Researcher: The target is a lipoyl synthase from an unclassified Actinomycetota bacterium: MVKTGFMVGLGETADEVDALLDRLAEVGVDVVTIGQYLRPSSRHLPVVEYVPPQVFAGYASYGEELGLVVVSGPFVRSSFEAEAAYRQALRRKGWGACS

The starting design is an antibody Fv, numbered sequentially along each chain: VH: DVQLQESGPSLVKPSQTLSLTCSVTGDSITSDYWSWIRKFPGNRLEYMGYVSISGRTHYNPSLKSRISITRDTSKNQYYLDLNSVTTEDTATYYCANLSKGYWGQGTLVTVSA VL: DIVLTQSPATLSVTPGNSVSLSCRASQSVANSAHWYQQKSHESPRLLIKAASTLESGIPSRFSGSGSGTDFTLSINSVETEDFGMYFCQQGLYYQKTFGGGTKLEIK

Backbone model:
């Protein structure tokens, strides 16, 4: 079971995110989380844009077409959400009896 | 060299479906994203939609109820269907690869009774 | 939708002079703004990709600058072949949009 995550709103295009999802599926990732980058302090990179919720929904939909489990939204932050997605991926692979 | 060529009727009657074909040579339509763009009289360009590598489509919301973009990977072609046309759909239609900047020659479609 | 506003609508210039064309986005598009030239009876020709990257085969008198909401196409020493329409286009998200265009014409 392989999981990863990334933040958006740093200047990437939707086409670039879809290409990343293509590559993640190709290399065997099972679970992807996608959240909105928020600036921790003035010493960090600025937020370039606040990505609309429907764009996050588009990323989730595309990743699911590729066989990924995608947790995508402006408030997606925690490893708890990644854990839940991980357990869902186990169920898809028929490993859901393991805990 | 990548080349795109639009084909289809130059005249369509109101309420009918406008159907166009884009034939692509020099690249596989499954290796990139492929778009339809139209130019109205008065030089206004409108993005209509695209078909992705996986065959997923994205449409301009203003057209979403009327537009369909499909492809035939065995012919290396992709298609535009625009339903229920009016005279306001009269335009030059282009197929294009926006990521690499390749465009077809364009085909004028007139919607007239 | 992200609206691109180009100004001026028409720009008259004597060949040999330099010009700048403006494209302003209603919200940030990062550097995902592109510039096209379209002459009468021709297809659009990509000049500048990603705000500032000159496409192969485009003369070096063309350059692009800007990021976020404000973008500029510059033409140093305009030549007679440069007259025509210029469009900006953004593609940050799935929805692509074009500006209304600037007509570059001989003064």
């Amino acid at each position: 079971m392989v999981k990863t995550g990334f933040m958006v709103g740093l200047g990437e295009t939707a086409d670039e995110v879809d290409a990343l999802l293509d590559r993640l599926a190709e290399v065997g990732v099972d679970v992807v989380t996608i959240g909105q980058y928020l600036r921790p302090s003035s010493r960090h990179l600025p937020v370039v844009e606040y990505v609309p919720p429907q764009v996050f929904a588009g990323y989730a939909s595309y990743g699911e077409e590729l066989g990924l489990v995608v947790v995508s939204g402006p408030f997606v932050r925690s490893s708890f959400e990644a854990e839940a997605a991980y357990r869902q991926a186990l169920r898809r692979k028929g490993w859901g009896a393991c805990s | 060299d990548v080349q795109l060529q639009e084909s289809g009727p130059s005249l369509v009657k109101p309420s009918q479906t406008l159907s166009l074909t884009c034939s692509v040579t020099g690249d596989s339509i499954t290796s990139d994203y492929w778009s339809w763009i139209r130019k109205f009289p008065g030089n206004r360009l409108e993005y209509m939609g695209y078909v992705s590598i996986s065959g997923r489509t994205h449409y301009n919301p203003s057209l979403k109820s009327r537009i369909s973009i499909t492809r035939d990977t065995s012919k290396n072609q992709y298609y535009l269907d625009l339903n229920s046309v009016t005279t306001e759909d009269t335009a030059t239609y282009y197929c294009a690869n926006l990521s690499k900047g390749y465009w077809g020659q364009g085909t004028l479609v007139t919607v007239s009774a | 939708d992200i609206v691109l506003t180009q100004s001026p609508a028409t720009l008259s210039v004597t060949p040999g002079n330099s010009v700048s064309l403006s494209c302003r986005a209603s919200q940030s598009v990062a550097n995902s703004a592109h510039w096209y030239q379209q002459k009468s009876h021709e297809s659009p020709r990509l000049l500048i990709k990603a705000a500032s990257t000159l496409e192969s085969g485009i003369p070096s008198r063309f350059s692009g600058s800007g990021s976020g909401t404000d973008f500029t196409l510059s033409i140093n020493s305009v030549e007679t072949e440069d007259f025509g329409m210029y469009f900006c286009q953004q593609g940050l998200y799935y929805q692509k949009t074009f500006g209304g265009g600037t007509k570059l014409e001989i003064k």

How does it sit?

Modeller: All structures and binding effects here are computed, not measured. Heavy Tyr50 hydrogen-bonds to target Asp15, while heavy Ser54 and Arg56 rest against target Tyr62. In light CDR3, Leu92, Tyr93 and Tyr94 cover target Thr13, Ala14, Asp18, Glu49, Pro52, Val55 and Tyr59, and Lys96 forms a salt bridge with Asp15.

Researcher: What does heavy p.Arg56His do to that contact with target Tyr62?

Modeller: It is favored by the calculation and becomes the running best. His56 keeps Tyr62 and adds target Glu65, heavy Ser52 now hydrogen-bonds to Tyr62, and light Tyr94 reaches target Gly58. A compact ring may let the loop settle closer.

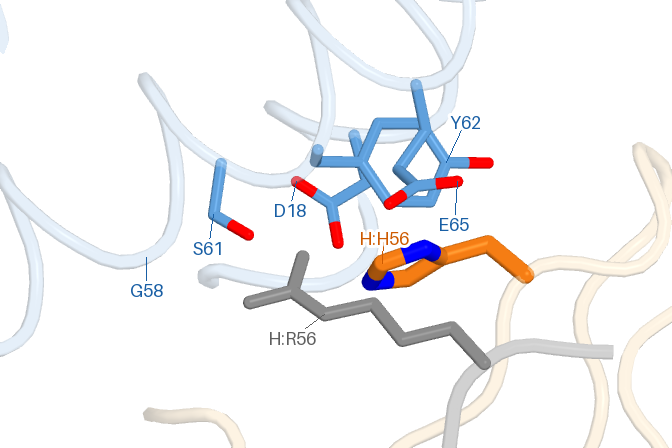
Heavy p.Arg56His near target Tyr62 and Glu65, with the old side chain gray, the new one orange and target residues blue. In every panel, a dashed line is a polar contact in that particular model; the discussion ignores those that don't recur across predictions.

Researcher: What about heavy p.Tyr33Gln with light p.Ser28Tyr, p.Gly91Ala and p.Tyr93Phe? Tyr33 hydrogen-bonds to target Asp15's backbone, Ser28 and Gly91 graze target Glu49 and Thr13, and Tyr93 bonds to Glu49 and covers Pro52 and Val55.

Modeller: The calculation strongly disfavors this variant and finds no reliable pose. Both tyrosines' hydrogen bonds may matter, but no single change can be blamed.

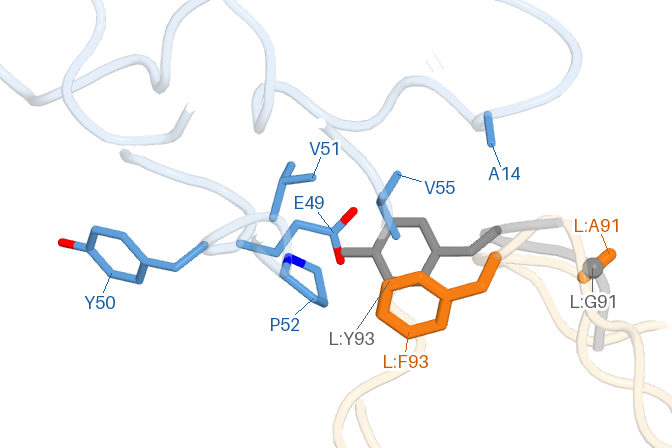
Light p.Tyr93Phe and p.Gly91Ala, laid onto the earlier pose near target Glu49, Pro52 and Val55.

Researcher: Heavy Tyr50 hydrogen-bonds to target Asp15. How does p.Tyr50Ile fare?

Modeller: It is heavily disfavored, with no convincing placement. Isoleucine is shorter and has no hydroxyl, so the bond to Asp15 probably matters.

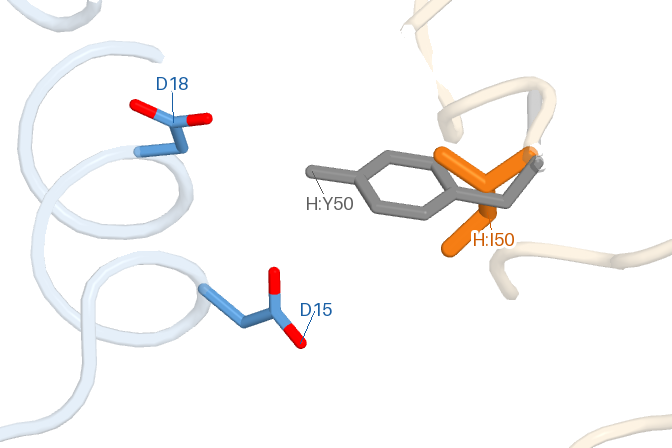
Heavy p.Tyr50Ile, laid onto the earlier pose near target Asp15 and Asp18.

Researcher: And light p.Ser28Gly with p.Tyr94Phe? Ser28 brushes target Glu49; Tyr94 lies against target Ala14, Gly58 and Tyr59 and hydrogen-bonds to Asp18.

Modeller: The pair is sharply disfavored, and its pose is uncertain. Phenylalanine cannot donate a hydrogen bond to Asp18, a plausible cause, though glycine could also loosen light CDR1.

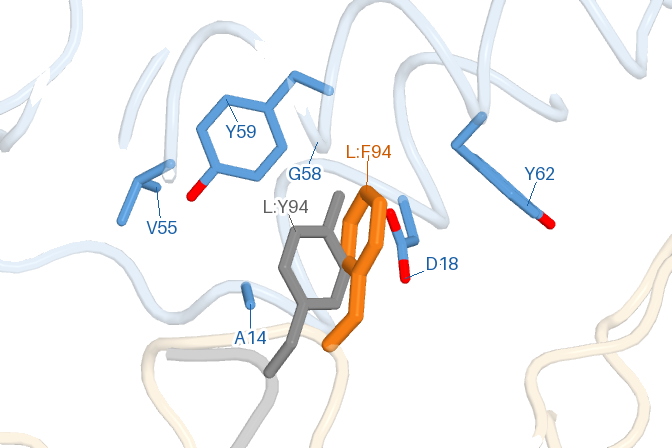
Light p.Tyr94Phe among target Ala14, Asp18, Gly58 and Tyr59.

Researcher: Take heavy p.His56Tyr with light p.Tyr94Trp. His56 touches target Tyr62 and Glu65, and Tyr94 sits as before.

Modeller: The calculation favors them, and both carry forward. Tyr56 adds target Leu66 and a hydrogen bond to Glu65's backbone, although heavy Ser52 no longer packs against Tyr62. Trp94 keeps the Asp18 bond and extends to target Val55. Both larger rings cover more surface, so either could be responsible.

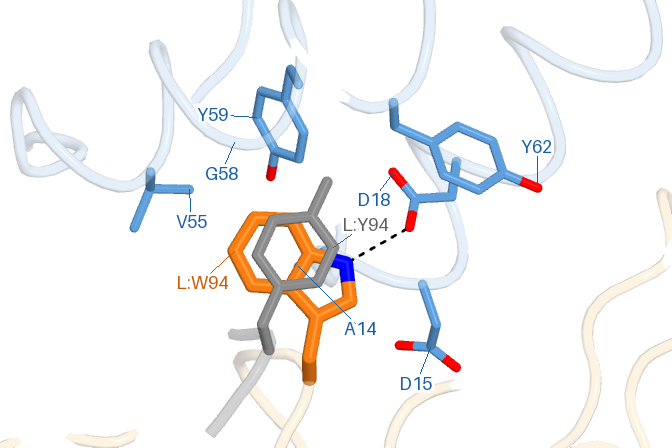
Light p.Tyr94Trp among target Ala14, Asp18, Val55, Gly58 and Tyr59.

Researcher: Light Tyr93 bonds to target Glu49 and leans on Pro52 and Val55. What happens with p.Tyr93Leu?

Modeller: This is strongly disfavored, leaving no dependable pose. Leucine lacks the ring and hydroxyl, which this design, as it stands, appears to rely on.

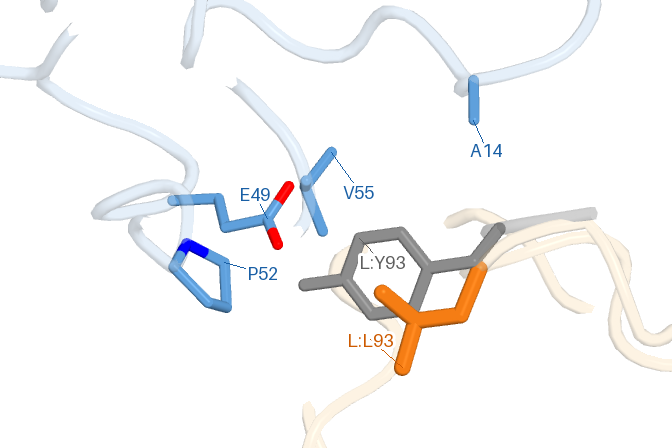
Light p.Tyr93Leu, laid onto the earlier pose near target Glu49, Pro52 and Val55.

Researcher: How about heavy p.Ile53Glu with light p.Leu92Asn? Ile53 touches target Ala19; Leu92 touches target Glu49 and shares a backbone hydrogen bond with Ala14.

Modeller: Together they are disfavored by a wide margin, and no pose is trustworthy. Glutamate may be repelled by this acidic surface, but its effect cannot be separated from the asparagine's.

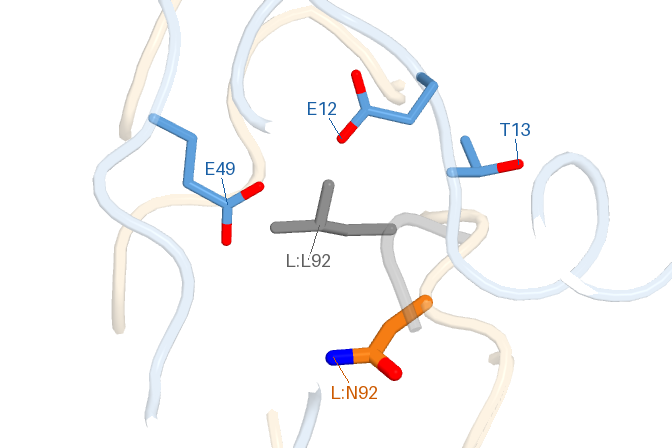
Light p.Leu92Asn, laid onto the earlier pose near target Glu12, Thr13 and Glu49.

Researcher: Heavy Tyr33 rests against target Asp15. What of p.Tyr33Trp?

Modeller: The calculation heavily disfavors it and cannot place the antibody with confidence. The broader ring may not fit beside that helix.

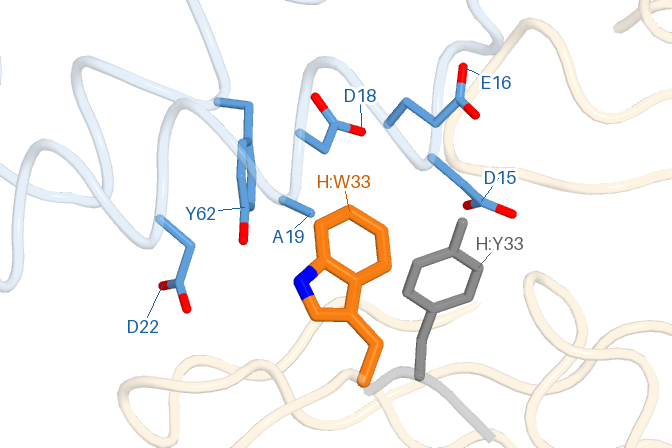
Heavy p.Tyr33Trp near target Asp15, Asp18, Ala19 and Asp22.

Researcher: And heavy p.Ile53Tyr with light p.Tyr93Met? Ile53 still meets target Ala19, and Tyr93 meets Glu49, Pro52 and Val55.

Modeller: They are strongly disfavored, without a settled pose. Methionine forfeits the Glu49 bond, and tyrosine might crowd Ala19; either could contribute.

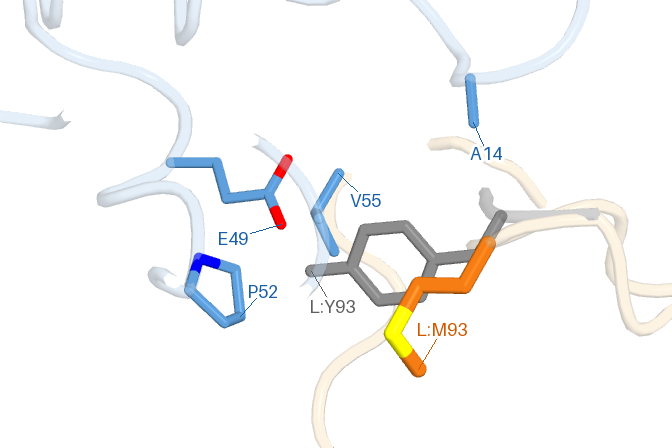
Light p.Tyr93Met, laid onto the earlier pose near target Glu49, Pro52 and Val55.

Researcher: What does light p.Leu92Lys do? Leu92 has its backbone bond to target Ala14 and its contact with Glu49.

Modeller: Favored by the calculation, it gives a new running best. Lys92 retains the Ala14 bond, hydrogen-bonds to target Glu12's backbone and forms a salt bridge with Glu49. Positive charge seems to suit these loops, even though light Tyr93 stops packing against Glu49 and Pro52.

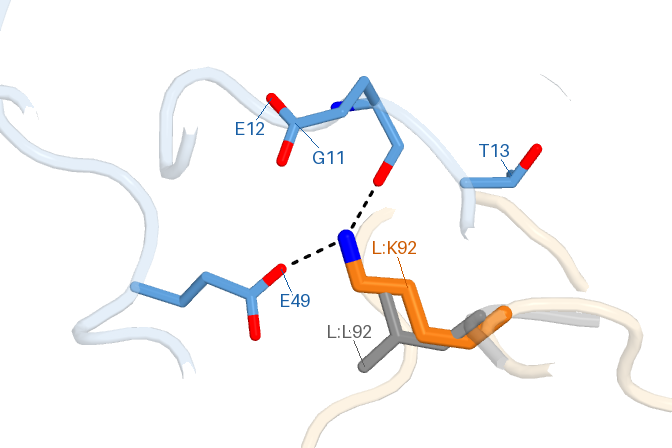
Light p.Leu92Lys near target Glu12, Thr13 and Glu49.

Researcher: Light Ala33 has no steady contact with the target. Does p.Ala33Leu matter?

Modeller: The calculation is about indifferent, so it is not kept. Leu33 also stays clear of the target, and heavy Tyr33's lost packing on target Asp15 has little apparent cost.

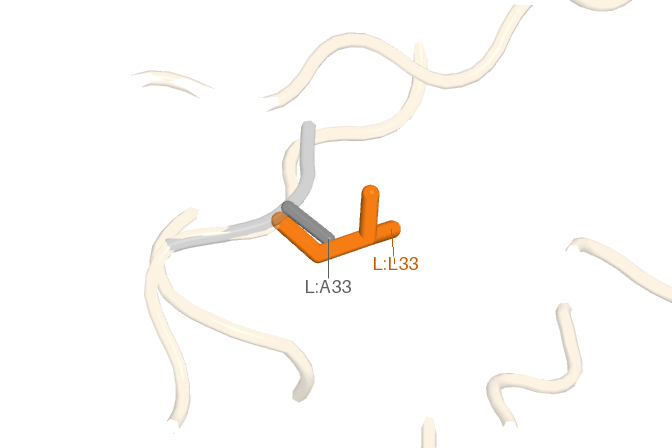
Light p.Ala33Leu, with no target residue close enough to draw.

Researcher: Consider heavy p.Ser99Asn with light p.Trp94Tyr. Ser99 makes no lasting contact; Trp94 touches target Ala14, Asp18, Val55, Gly58 and Tyr59.

Modeller: This variant is sharply disfavored. Tyr94 keeps the Asp18 bond but loses Val55, and Asn99 makes no lasting contact either. The smaller ring may fill the site less well, though an indirect effect of Asn99 remains possible.

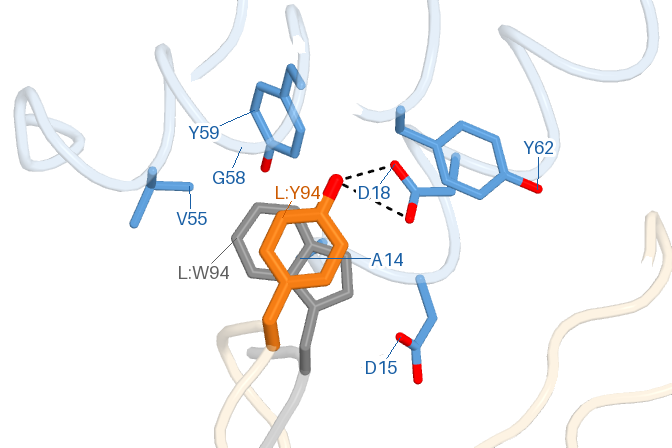
Light p.Trp94Tyr among target Ala14, Asp18, Val55, Gly58 and Tyr59.

Researcher: Heavy Ser54 hydrogen-bonds to target Tyr62. What about p.Ser54Lys?

Modeller: It is neither favored nor disfavored, and the running best stands. Lys54 touches target Asp22 and Leu66 and forms a salt bridge with Glu26. That gain may be offset because heavy Ser54 and Ser52 give up their Tyr62 bonds and heavy Tyr33 its Asp15 packing.

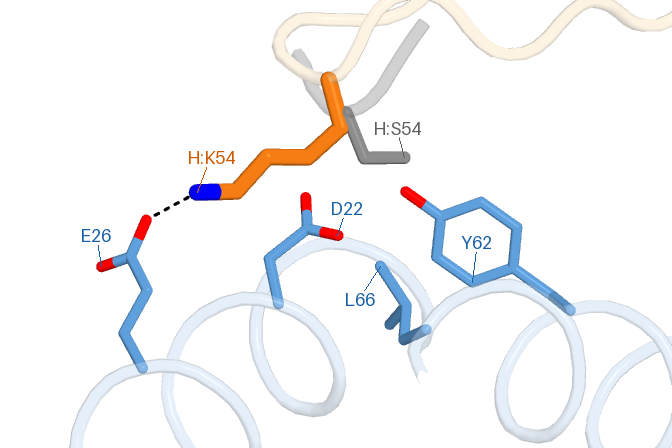
Heavy p.Ser54Lys near target Asp22, Glu26, Tyr62 and Leu66.

Researcher: And heavy p.Ser54Lys together with p.Tyr56Lys? Ser54 bonds to target Tyr62, and Tyr56 lies against Tyr62 and Glu65.

Modeller: The calculation favors the pair, which carries forward. Lys54 meets Asp22 and Glu26, while Lys56 keeps Tyr62 and forms a salt bridge with Glu65. Heavy Ser52 loses its Tyr62 bond, but heavy Tyr50 gains packing on target Asp15, and light Ala30 on target Gly11. Since Lys54 alone is neutral, Lys56 seems to tip the balance, perhaps in concert with it.

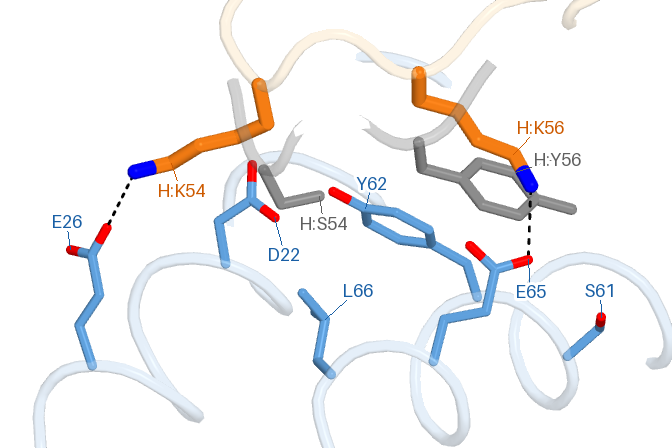
Heavy p.Ser54Lys and p.Tyr56Lys near target Asp22, Glu26, Tyr62 and Glu65.

Researcher: What about heavy p.Ile53Pro with light p.Ala33Leu, p.Gly91Asp and p.Tyr93Leu? Ile53 and Ala33 now have no steady contacts, Gly91 grazes target Thr13, and Tyr93 bonds to target Glu49 and touches Val55.

Modeller: This combination is favored and becomes the running best. Pro53 and Leu33 stay off the target, Asp91 grazes Thr13, and Leu93 only brushes target Ala14 and Val55. The packing just gained by heavy Tyr50 and light Ala30 disappears, so the contacts do not explain the improvement. Leu93 may be tolerated now because light Lys92 holds Glu49.

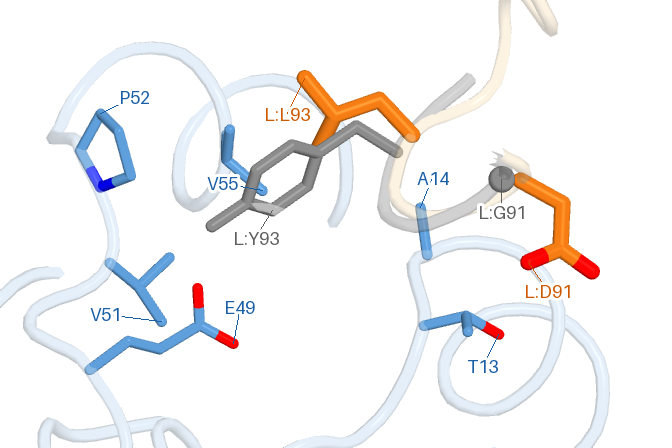
Light p.Tyr93Leu and p.Gly91Asp near target Thr13, Ala14, Glu49 and Val55.

Researcher: Light Ser32 skims target Gly11 and Thr13. How does p.Ser32Asn fare?

Modeller: The calculation has no clear preference, so Ser32 stays. Asn32 hydrogen-bonds to Gly11's backbone and packs against Thr13, but those contacts may merely replace ones with water.

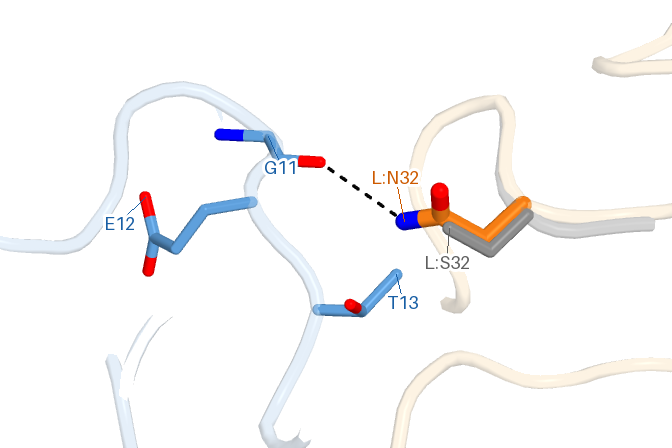
Light p.Ser32Asn near target Gly11, Glu12 and Thr13.

Researcher: Which design is best overall?

Modeller: It carries heavy Pro53, Lys54 and Lys56, and light Leu33, Asp91, Lys92, Leu93 and Trp94: VH: DVQLQESGPSLVKPSQTLSLTCSVTGDSITSDYWSWIRKFPGNRLEYMGYVSPKGKTHYNPSLKSRISITRDTSKNQYYLDLNSVTTEDTATYYCANLSKGYWGQGTLVTVSA VL: DIVLTQSPATLSVTPGNSVSLSCRASQSVANSLHWYQQKSHESPRLLIKAASTLESGIPSRFSGSGSGTDFTLSINSVETEDFGMYFCQQDKLWQKTFGGGTKLEIK

The calculation strongly favors it over the start and is confident of its interface. In this complex, heavy Lys56 pairs with target Asp18 rather than Glu65, and heavy Lys54 retains only its Asp22 contact.

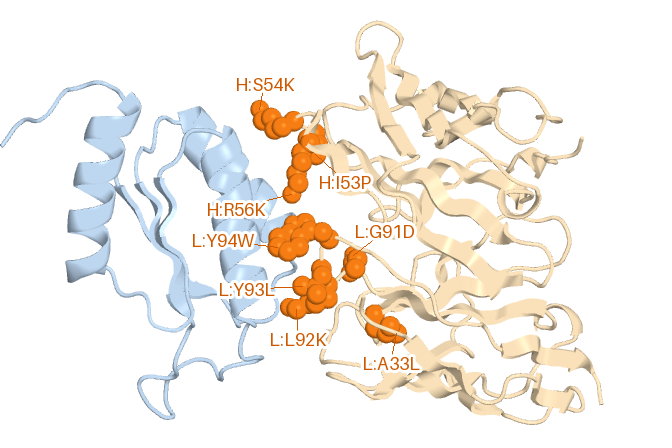
The final complex, with the target pale blue, the binder pale orange and side chains that differ from the start as orange spheres.

Researcher: What does this target want from a binder?

Modeller: The predictions favor positive charge and hydrogen-bond donors against its acidic face. Heavy Tyr33, heavy Tyr50 and light Lys96 surround target Asp15. Light Lys92 pairs with target Glu49 and bonds to the backbone of Glu12 and Ala14. Light 94 suits tryptophan, a broad ring that covers target Val55, Gly58 and Tyr59 while donating to Asp18. Heavy 54 and 56 suit lysines together, though their acidic partners vary.

The predictions argue against isoleucine at heavy 50 and tryptophan at heavy 33. Less certainly, they discourage glutamate at heavy 53, a smaller ring at light 94, and removing light Tyr93 before another side chain bonds to target Glu49.